The starting design is an antibody Fv, a heavy and a light variable domain, set against a T9SS type A sorting domain-containing protein from Bacteroidota. The target sequence may be just one domain of that protein.

Target: MPDTEDALNAFLGNGLFLVNLPKYFFDEELQFNLVNVAGERIWQNESVGQPSMIFEMGQIPTGFYILTVSSGKLKRSTLVLSNQGY

Starting design: VH: QVQLVQSGAEVAKPGTSVKLSCKASGYDFTNHRVQWVKQRPGQGLEWIGTISYRSSRIGYAQKFQGKATLTADKSSKTVYMHLSSLASEDSAVYYCARATNPKGIITLYWGQGTSVTVSS VL: DIVMTQSHLSMSTSLGDPVSITCKASQDVDNRFAWYQQKPGQSPRRLIYSYDGLAIGVPDRFTGSGAGTDFTFTISSVQAEDLAVYYCQQSYSKPKTFGGGTKLEIK

This is the structural model for those sequences.
């Protein structure tokens, strides 16, 4: 049974990027990549993992994106919806 | 702002052990991970390992397994490194460092270094 | 272990001149790459993270570039305070490893 409270998930909205990390990423030095559906990288960062992370990102077009988070060779990806609606 | 304060210089005989400390001062709730680096005189940098005091996860470079033992005291925000079976090649400056994310950008804060001298 | 090679042990330059220091990784490190500065008698300082990201408080005359296995650290206009040893580091695979260092000397 998947452990949903220990999963990578994220939300883009209102110029903010919220990321919730699984426990194996806590306190690790992580590389973040965000790509659009065409595969173009729109954002990259390196940060030390915390359970909940917030990044300032500016306005991102409404749509789906793929976030990949890496700790060395360990990678996890998730689908991210950008919500720019009123 | 986080500062790391390391314990004072050590002079030790071969075959003995020493325990070095690295204490975070001030309030820091963004990161609880500390890494250690060795530098012999006139030499480059060697990564020893890391410890997270929040999760107690520990990792060592294979070269330092059995030589170095990392422990942590969460309440005092202090990390310790125990070096065993000291030999001349253990004479070095040992640094601790902590990574944090001020303004979302990874930043390393280093201790001042602790000199260990193993004299026969 | 991933071997990081800095082919020059030292480089000499003049104040105000550009300088570039190179580092080669023994395998692709997926941009998990950093540059450190260590001034005489001081602790190391990370200047560049993720191969080209500038750490907080680092002057913009410092830049990083490269991809895959070949990385370059550049100082666009060398200042007196840039006298130091510069190390590359990979953090893709444990153990993290450093290059041997390149000493920058100012004529």
């Amino acid at each position: 049974m998947p452990d949903t409270e220990d999963a990578l998930n994220a939300f883009l909205g209102n110029g903010l990027f919220l990321v919730n990390l699984p426990k194996y990423f806590f306190d690790e030095e992580l590389q973040f990549n965000l790509v659009n559906v065409a595969g173009e990288r729109i954002w990259q960062n390196e940060s030390v993992g915390q359970p909940s992370m917030i990044f300032e990102m500016g306005q991102i077009p409404t749509g789906f994106y793929i976030l990949t988070v890496s700790s060395g060779k360990l990678k996890r990806s998730t689908l991210v919806l950008s919500n720019q609606g009123y | 702002q986080v500062q790391l304060v390391q314990s004072g210089a050590e002079v030790a005989k071969p075959g003995t052990s020493v325990k070095l400390s690295c204490k975070a001062s001030g309030y820091d709730f963004t990161n609880h991970r500390v890494q250690w680096v060795k530098q012999r005189p006139g030499q480059g940098l060697e990564w020893i390992g890391t410890i997270s005091y929040r999760s107690s996860r520990i990792g060592y470079a294979q070269k330092f397994q059995g030589k170095a033992t990392l422990t942590a005291d969460k309440s005092s925000k202090t990390v310790y490194m125990h070096l065993s079976s000291l030999a001349s090649e253990d004479s070095a400056v040992y640094y601790c460092a902590r990574a944090t994310n001020p303004k979302g950008i990874i930043t390393l804060y280093w201790g001042q270094g602790t000199s260990v001298t193993v004299s026969s | 272990d991933i071997v990081m090679t800095q082919s020059h042990l030292s480089m000499s330059t003049s104040l105000g001149d550009p300088v570039s220091i190179t580092c080669k990784a023994s395998q692709d490190v997926d941009n998990r790459f950093a540059w450190y500065q260590q001034k005489p008698g001081q602790s190391p300082r990370r200047l560049i993270y993720s191969y080209d990201g500038l750490a907080i408080g680092v002057p913009d005359r410092f830049t990083g570039s490269g991809a895959g296995t070949d990385f370059t650290f550049t100082i666009s206009s060398v200042q007196a305070e840039d006298l130091a040893v510069y190390y590359c580091q990979q953090s893709y695979s444990k153990p993290k490893t450093f290059g041997g260092g390149t000493k920058l000397e100012i004529k």

Residues are numbered sequentially along each chain. Binder residues are marked heavy or light, and all others belong to the target. Every structure and every effect on binding described here is predicted by computation, not measured.

The Fv sits mainly on the target's strands. Heavy R33, R54 and R57, with light R46 and K96, form salt bridges to an acidic patch made of D27, E28, E29 and E46. CDR-H3 lies along N45 to V48, making backbone hydrogen bonds. To one side, light D30 pairs with K75, and light Y92 rests on the loop at G72 and K73.

## Trial 1: heavy I106->A

Heavy I106, in CDR-H3, packs against E29, E46, S47 and V48 and shares a backbone hydrogen bond with E46. Trimming it to alanine leaves predicted binding about the same. Alanine keeps the backbone bond but packs only on E46, which suggests the isoleucine side chain adds little. The starting design stays.

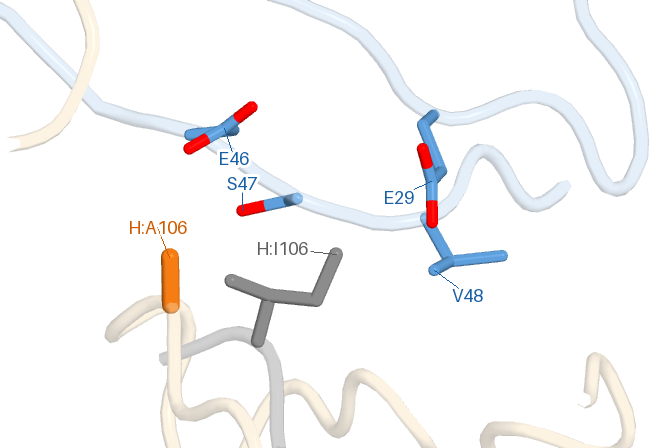
Heavy I106->A beside E29, E46, S47 and V48, with the old side chain gray, the new one orange and target residues blue. The close-ups each come from a single predicted structure, whose polar contacts are dashed; the text counts only contacts that most of the models share.

## Trial 2: light N31->T

Light N31, in CDR-L1, only grazes Q31. The threonine variant is predicted to bind much as before and is not kept. It does hydrogen-bond to Q31, but such a bond may do little more than replace one to water.

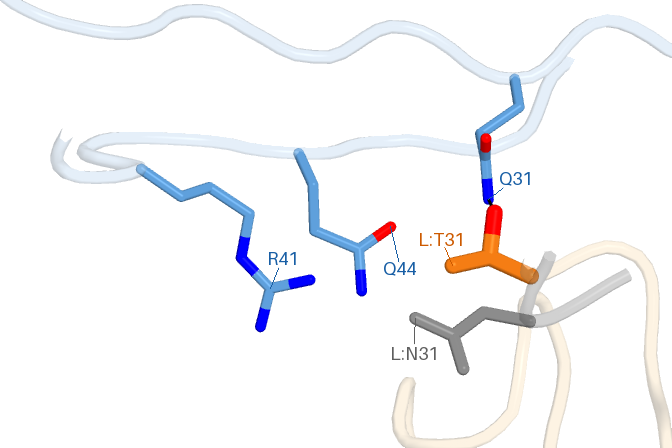
Light N31->T with Q31, R41 and Q44.

## Trial 3: heavy H32->S

Heavy H32, in CDR-H1, makes only glancing contact with D27. With serine here the design is predicted to bind better, and it becomes the best design so far. Serine hydrogen-bonds to D27, while light N31 and S50 gain bonds to Q31 and light Y49 packs on N45. Changes that far away suggest that removing the ring lets the whole Fv settle, so the serine's own bond need not be the cause.

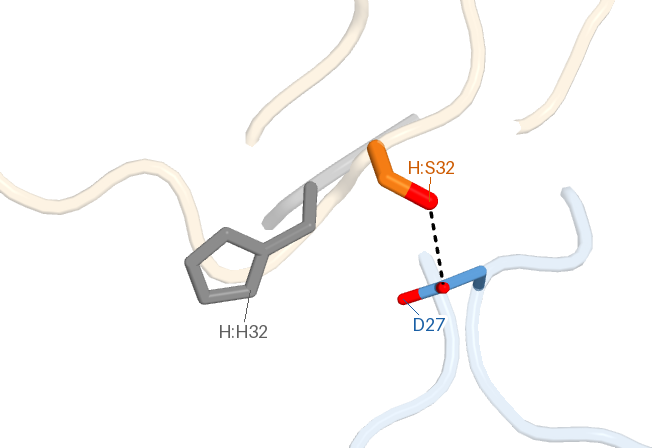
Heavy H32->S next to D27.

## Trial 4: heavy N101->E

Heavy N101, in CDR-H3, lies against S47 and V48 and hydrogen-bonds to the V48 backbone. Glutamate is predicted to bind far worse and is dropped. The variant has no reliable placement on the target, so its contacts cannot be read. Plausibly, losing the amide's hydrogen-bond donor and adding negative charge near an acidic surface both hurt.

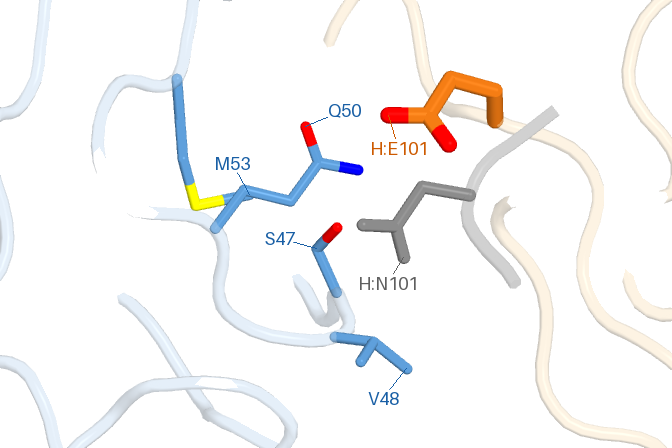
Heavy N101->E with S47, V48, Q50 and M53.

## Trial 5: heavy N101->F

Here the same asparagine, with its hold on S47 and V48, becomes phenylalanine. The design is predicted to bind worse, so N101 stays. The ring packs on S47 but cannot bond to the V48 backbone. Heavy G104 also loses its bond to S47, and heavy R54 its salt bridge with D27. The site seems to suit a small amide better than hydrophobic bulk.

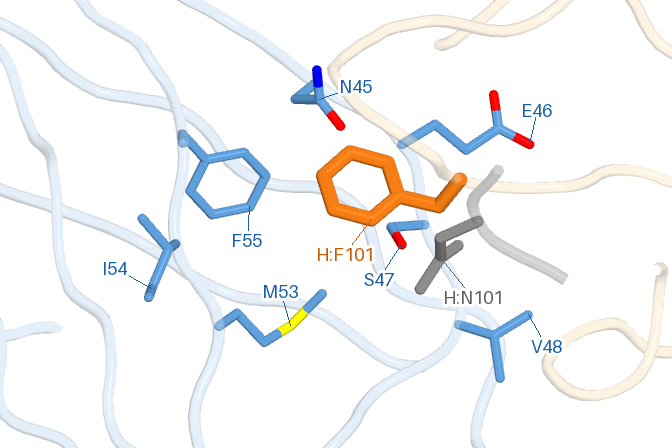
Heavy N101->F beside the strand from N45 to V48 and residues M53 to F55.

## Trial 6: heavy N101->H/G104->Y

Both substitutions fall in CDR-H3, where heavy N101 holds S47 and V48 and the backbone of heavy G104 bonds to N45 and S47. The pair is predicted to bind far worse and is discarded. No trustworthy pose emerges. Histidine may fit the asparagine's place poorly, or tyrosine may distort a turn that relies on glycine's flexibility, and the trial cannot separate the two.

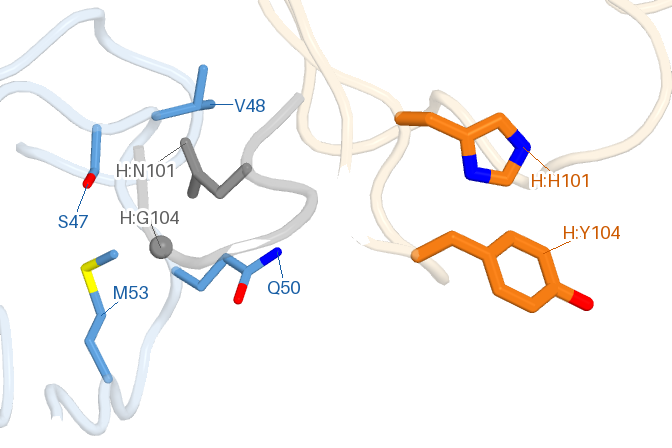
Heavy N101->H/G104->Y, laid onto the earlier design's pose, with S47, V48, Q50 and M53.

## Trial 7: heavy S32->D/I106->Y

Heavy S32 hydrogen-bonds to D27, while heavy I106 packs on E29, E46 and V48 and bonds to the E46 backbone. Together the substitutions are predicted to bind better, giving a new best design so far.

Heavy D32 has no lasting contact with the target. Heavy Y106 hydrogen-bonds to E29 and covers E46, S47 and V48. Heavy N101 gains a bond to S47, although the backbone bonds from heavy positions 104 and 106 go. Tyrosine's broad ring and polar tip plausibly suit this partly charged surface, but this trial alone cannot assign the credit.

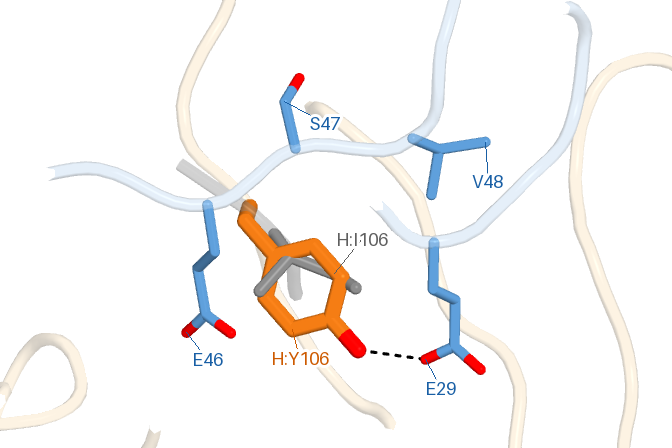
Heavy I106->Y among E29, E46, S47 and V48.

## Trial 8: heavy R57->A/light D30->N

Heavy R57, in CDR-H2, forms a salt bridge with E28 and bonds to the F26 backbone. Light D30, in CDR-L1, pairs with K75. With both replaced, the design is predicted to bind far worse and is set aside. The alanine no longer holds the target, and the asparagine just brushes K75. Losing charge pairs on opposite sides of the interface is the likely cause, though each one's share is unknown.

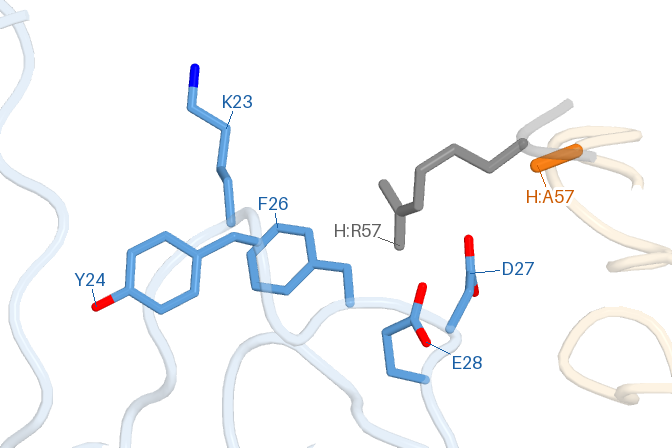
Heavy R57->A with K23, Y24, F26, D27 and E28.

## Trial 9: heavy R33->N/light S93->W

Heavy R33, in CDR-H1, bonds to the D27 backbone, pairs with E28 and packs on E29. Light S93, in CDR-L3, scarcely reaches K73. This variant is predicted to bind far worse and is not carried forward.

Asparagine keeps only the bond to D27, and heavy A99 loses its packing on E29. Tryptophan packs on K73, but neighboring light Y92 loses its backbone bond to that residue. Thinner packing around E29, a disturbed CDR-L3, or both could be responsible.

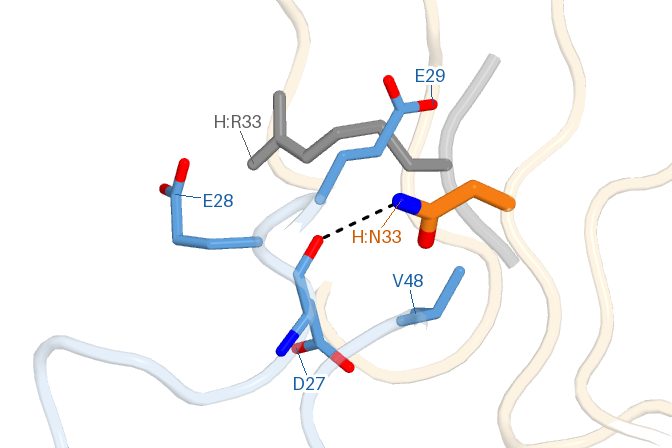
Heavy R33->N with D27, E28, E29 and V48.

## Trial 10: light S91->H

Light S91, in CDR-L3, has only marginal contact with G72. The histidine variant is predicted to bind worse, so serine stays. Histidine gains a hydrogen bond to Q31, and the contacts do not explain the decline.

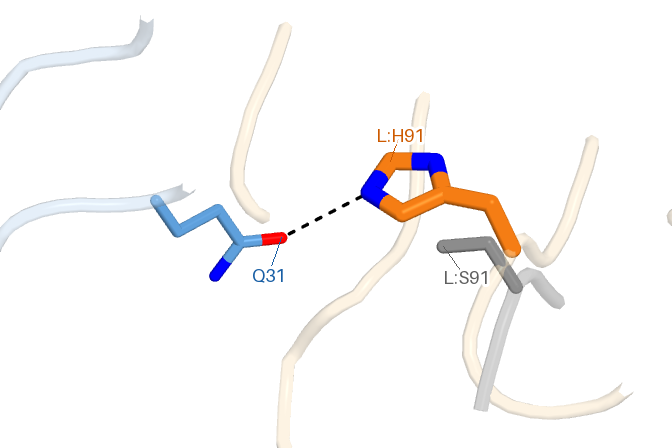
Light S91->H next to Q31.

## Trial 11: light Y92->H

Light Y92, in CDR-L3, packs on K73 and shares a backbone hydrogen bond with it. Swapping in histidine gives a design predicted to bind far worse, and the tyrosine is retained. Histidine makes no stable target contact. Across the interface, heavy R33 trades E28 for D27, and heavy A99 and Y106 lose E29. The larger ring, lying against the lysine, probably helps fix the orientation of the whole Fv.

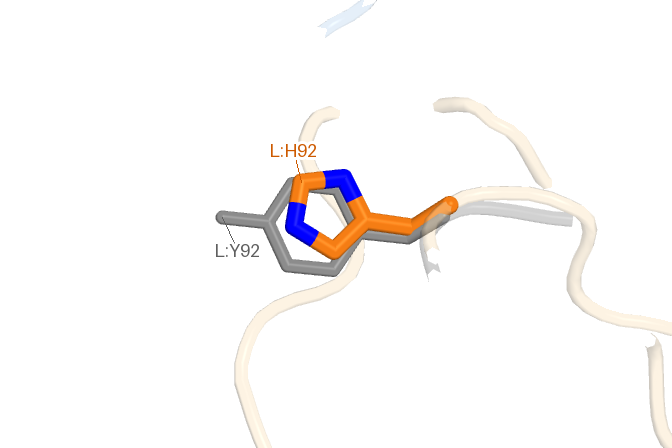
Light Y92->H, with the old binder laid onto the new pose and no target residue near enough to draw.

## Trial 12: light D30->A

This substitution removes the carboxylate that pairs light D30 with K75. The result is predicted to bind far worse and is dropped. Alanine merely skims Q31, while heavy R33 loses its salt bridge with E28 and heavy A99 its contact with E29. The K75 pair appears to anchor this edge of the interface, and its loss could account for much of trial 8.

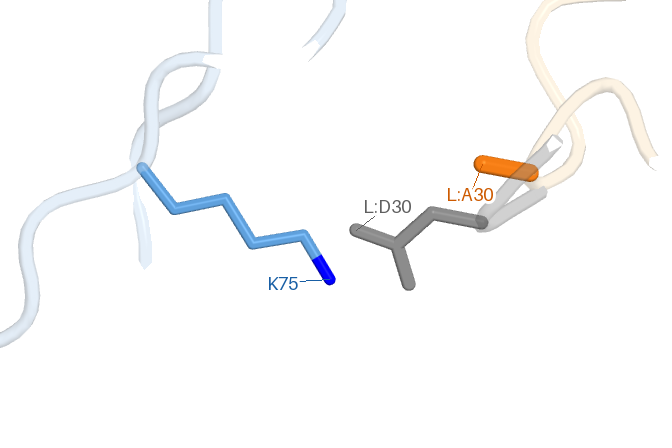
Light D30->A with K75.

## Trial 13: heavy R33->I

Isoleucine replaces the arginine that bonds to the D27 backbone, pairs with E28 and packs on E29. The design is predicted to bind better and takes over as the best design so far. Heavy I33 packs on D27, E28, E29 and V48. Even acidic residues have nonpolar stems, and covering these along with V48 seems to be worth more than the salt bridge, especially as heavy R57 still pairs with E28. The polar asparagine of trial 9 offered no such packing.

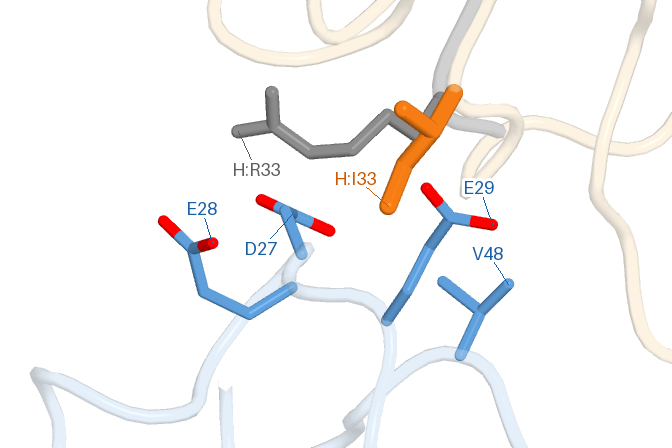
Heavy R33->I against D27, E28, E29 and V48.

## Trial 14: heavy D32->S

Heavy D32, which has no persistent target contact, goes back to serine. Predicted binding is essentially unchanged, and the aspartate stays. Serine now makes no lasting contact either. The two appear interchangeable in this setting, which points to heavy Y106 as the likely source of the gain in trial 7.

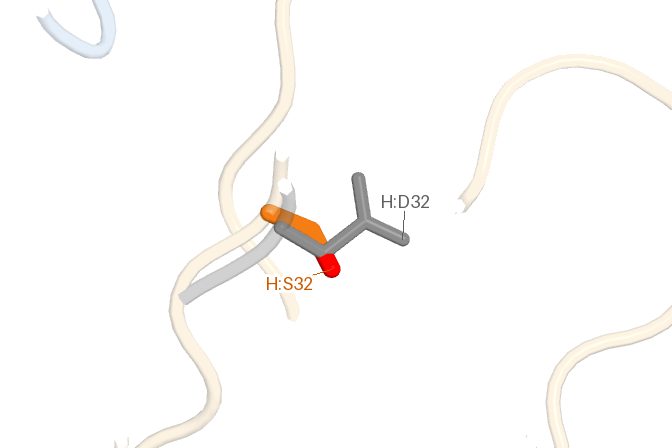
Heavy D32->S, with no target residue near enough to draw.

## Trial 15: light K96->R

Light K96, in CDR-L3, forms a salt bridge with E29. Arginine is predicted to bind about equally well and is not adopted. It makes the same bridge, so either positive side chain seems to serve.

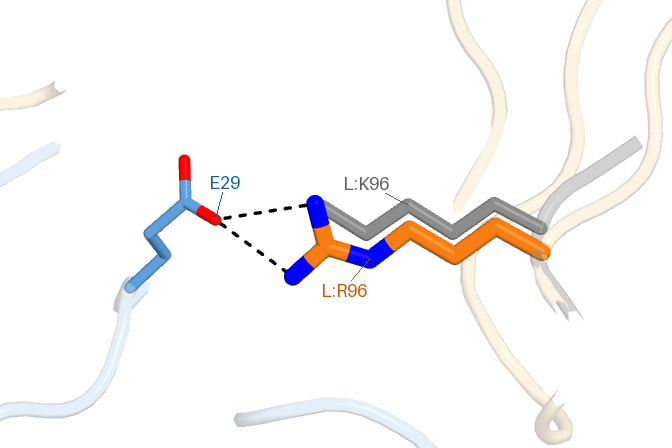
Light K96->R beside E29.

## Trial 16: heavy A99->L/G104->T

In CDR-H3, heavy A99 packs on E29, and heavy G104 by now has no regular contact with the target. The double substitution is predicted to bind far worse and is left behind. Leucine packs on E29 and V48, and threonine reaches F55, but heavy N101 loses its packing on V48 and heavy Y106 its bond to E29. The added bulk probably displaces the loop's existing contacts, though either substitution could be the cause.

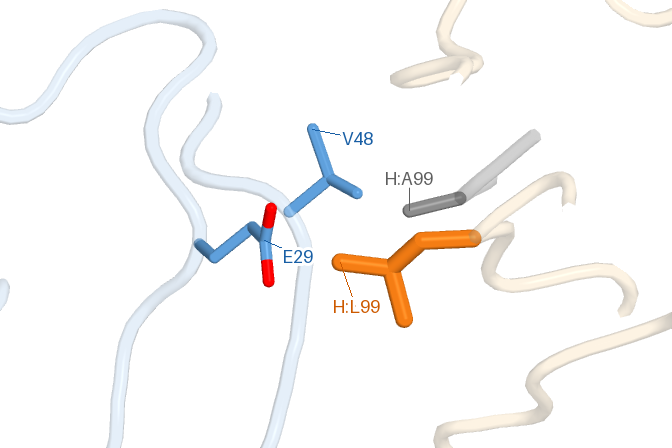
Heavy A99->L with E29 and V48.

## The final design and what the target wants

The best design overall comes from trial 13. It carries heavy H32->D/R33->I/I106->Y with the light chain unchanged, and is predicted to bind far better than the starting design, with a confidently modelled interface.

Final design: VH: QVQLVQSGAEVAKPGTSVKLSCKASGYDFTNDIVQWVKQRPGQGLEWIGTISYRSSRIGYAQKFQGKATLTADKSSKTVYMHLSSLASEDSAVYYCARATNPKGIYTLYWGQGTSVTVSS VL: DIVMTQSHLSMSTSLGDPVSITCKASQDVDNRFAWYQQKPGQSPRRLIYSYDGLAIGVPDRFTGSGAGTDFTFTISSVQAEDLAVYYCQQSYSKPKTFGGGTKLEIK

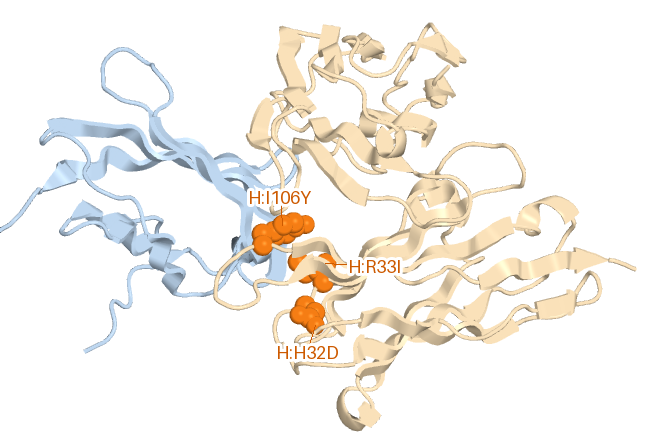
The whole final complex, with the target pale blue, the binder pale orange and the side chains that differ from the start as orange spheres.

The predictions favor packing at the center of this site and complementary charges around it. Over D27 to E29 and E46 to V48, they favor a branched hydrophobic residue at heavy 33, probably tyrosine at heavy 106, and asparagine at heavy 101 to bond with S47 and the V48 backbone. At heavy 32, serine does better than histidine, and aspartate serves about as well as serine.

On the light chain, they favor aspartate at 30 facing K75, tyrosine at 92 against K73, and lysine or arginine at 96 facing E29. The final model also pairs heavy R54 with D27, heavy R57 with E28, light R46 with E46 and light D52 with R41, though none of these is tested on its own.

The predictions argue against neutralizing light D30, putting histidine at light 91 or 92, and replacing heavy N101 with an acidic or aromatic residue. Extra bulk at heavy 99 and 104 also looks risky, although it appears only in double substitutions. A new hydrogen bond to Q31 does not by itself bring better predicted binding.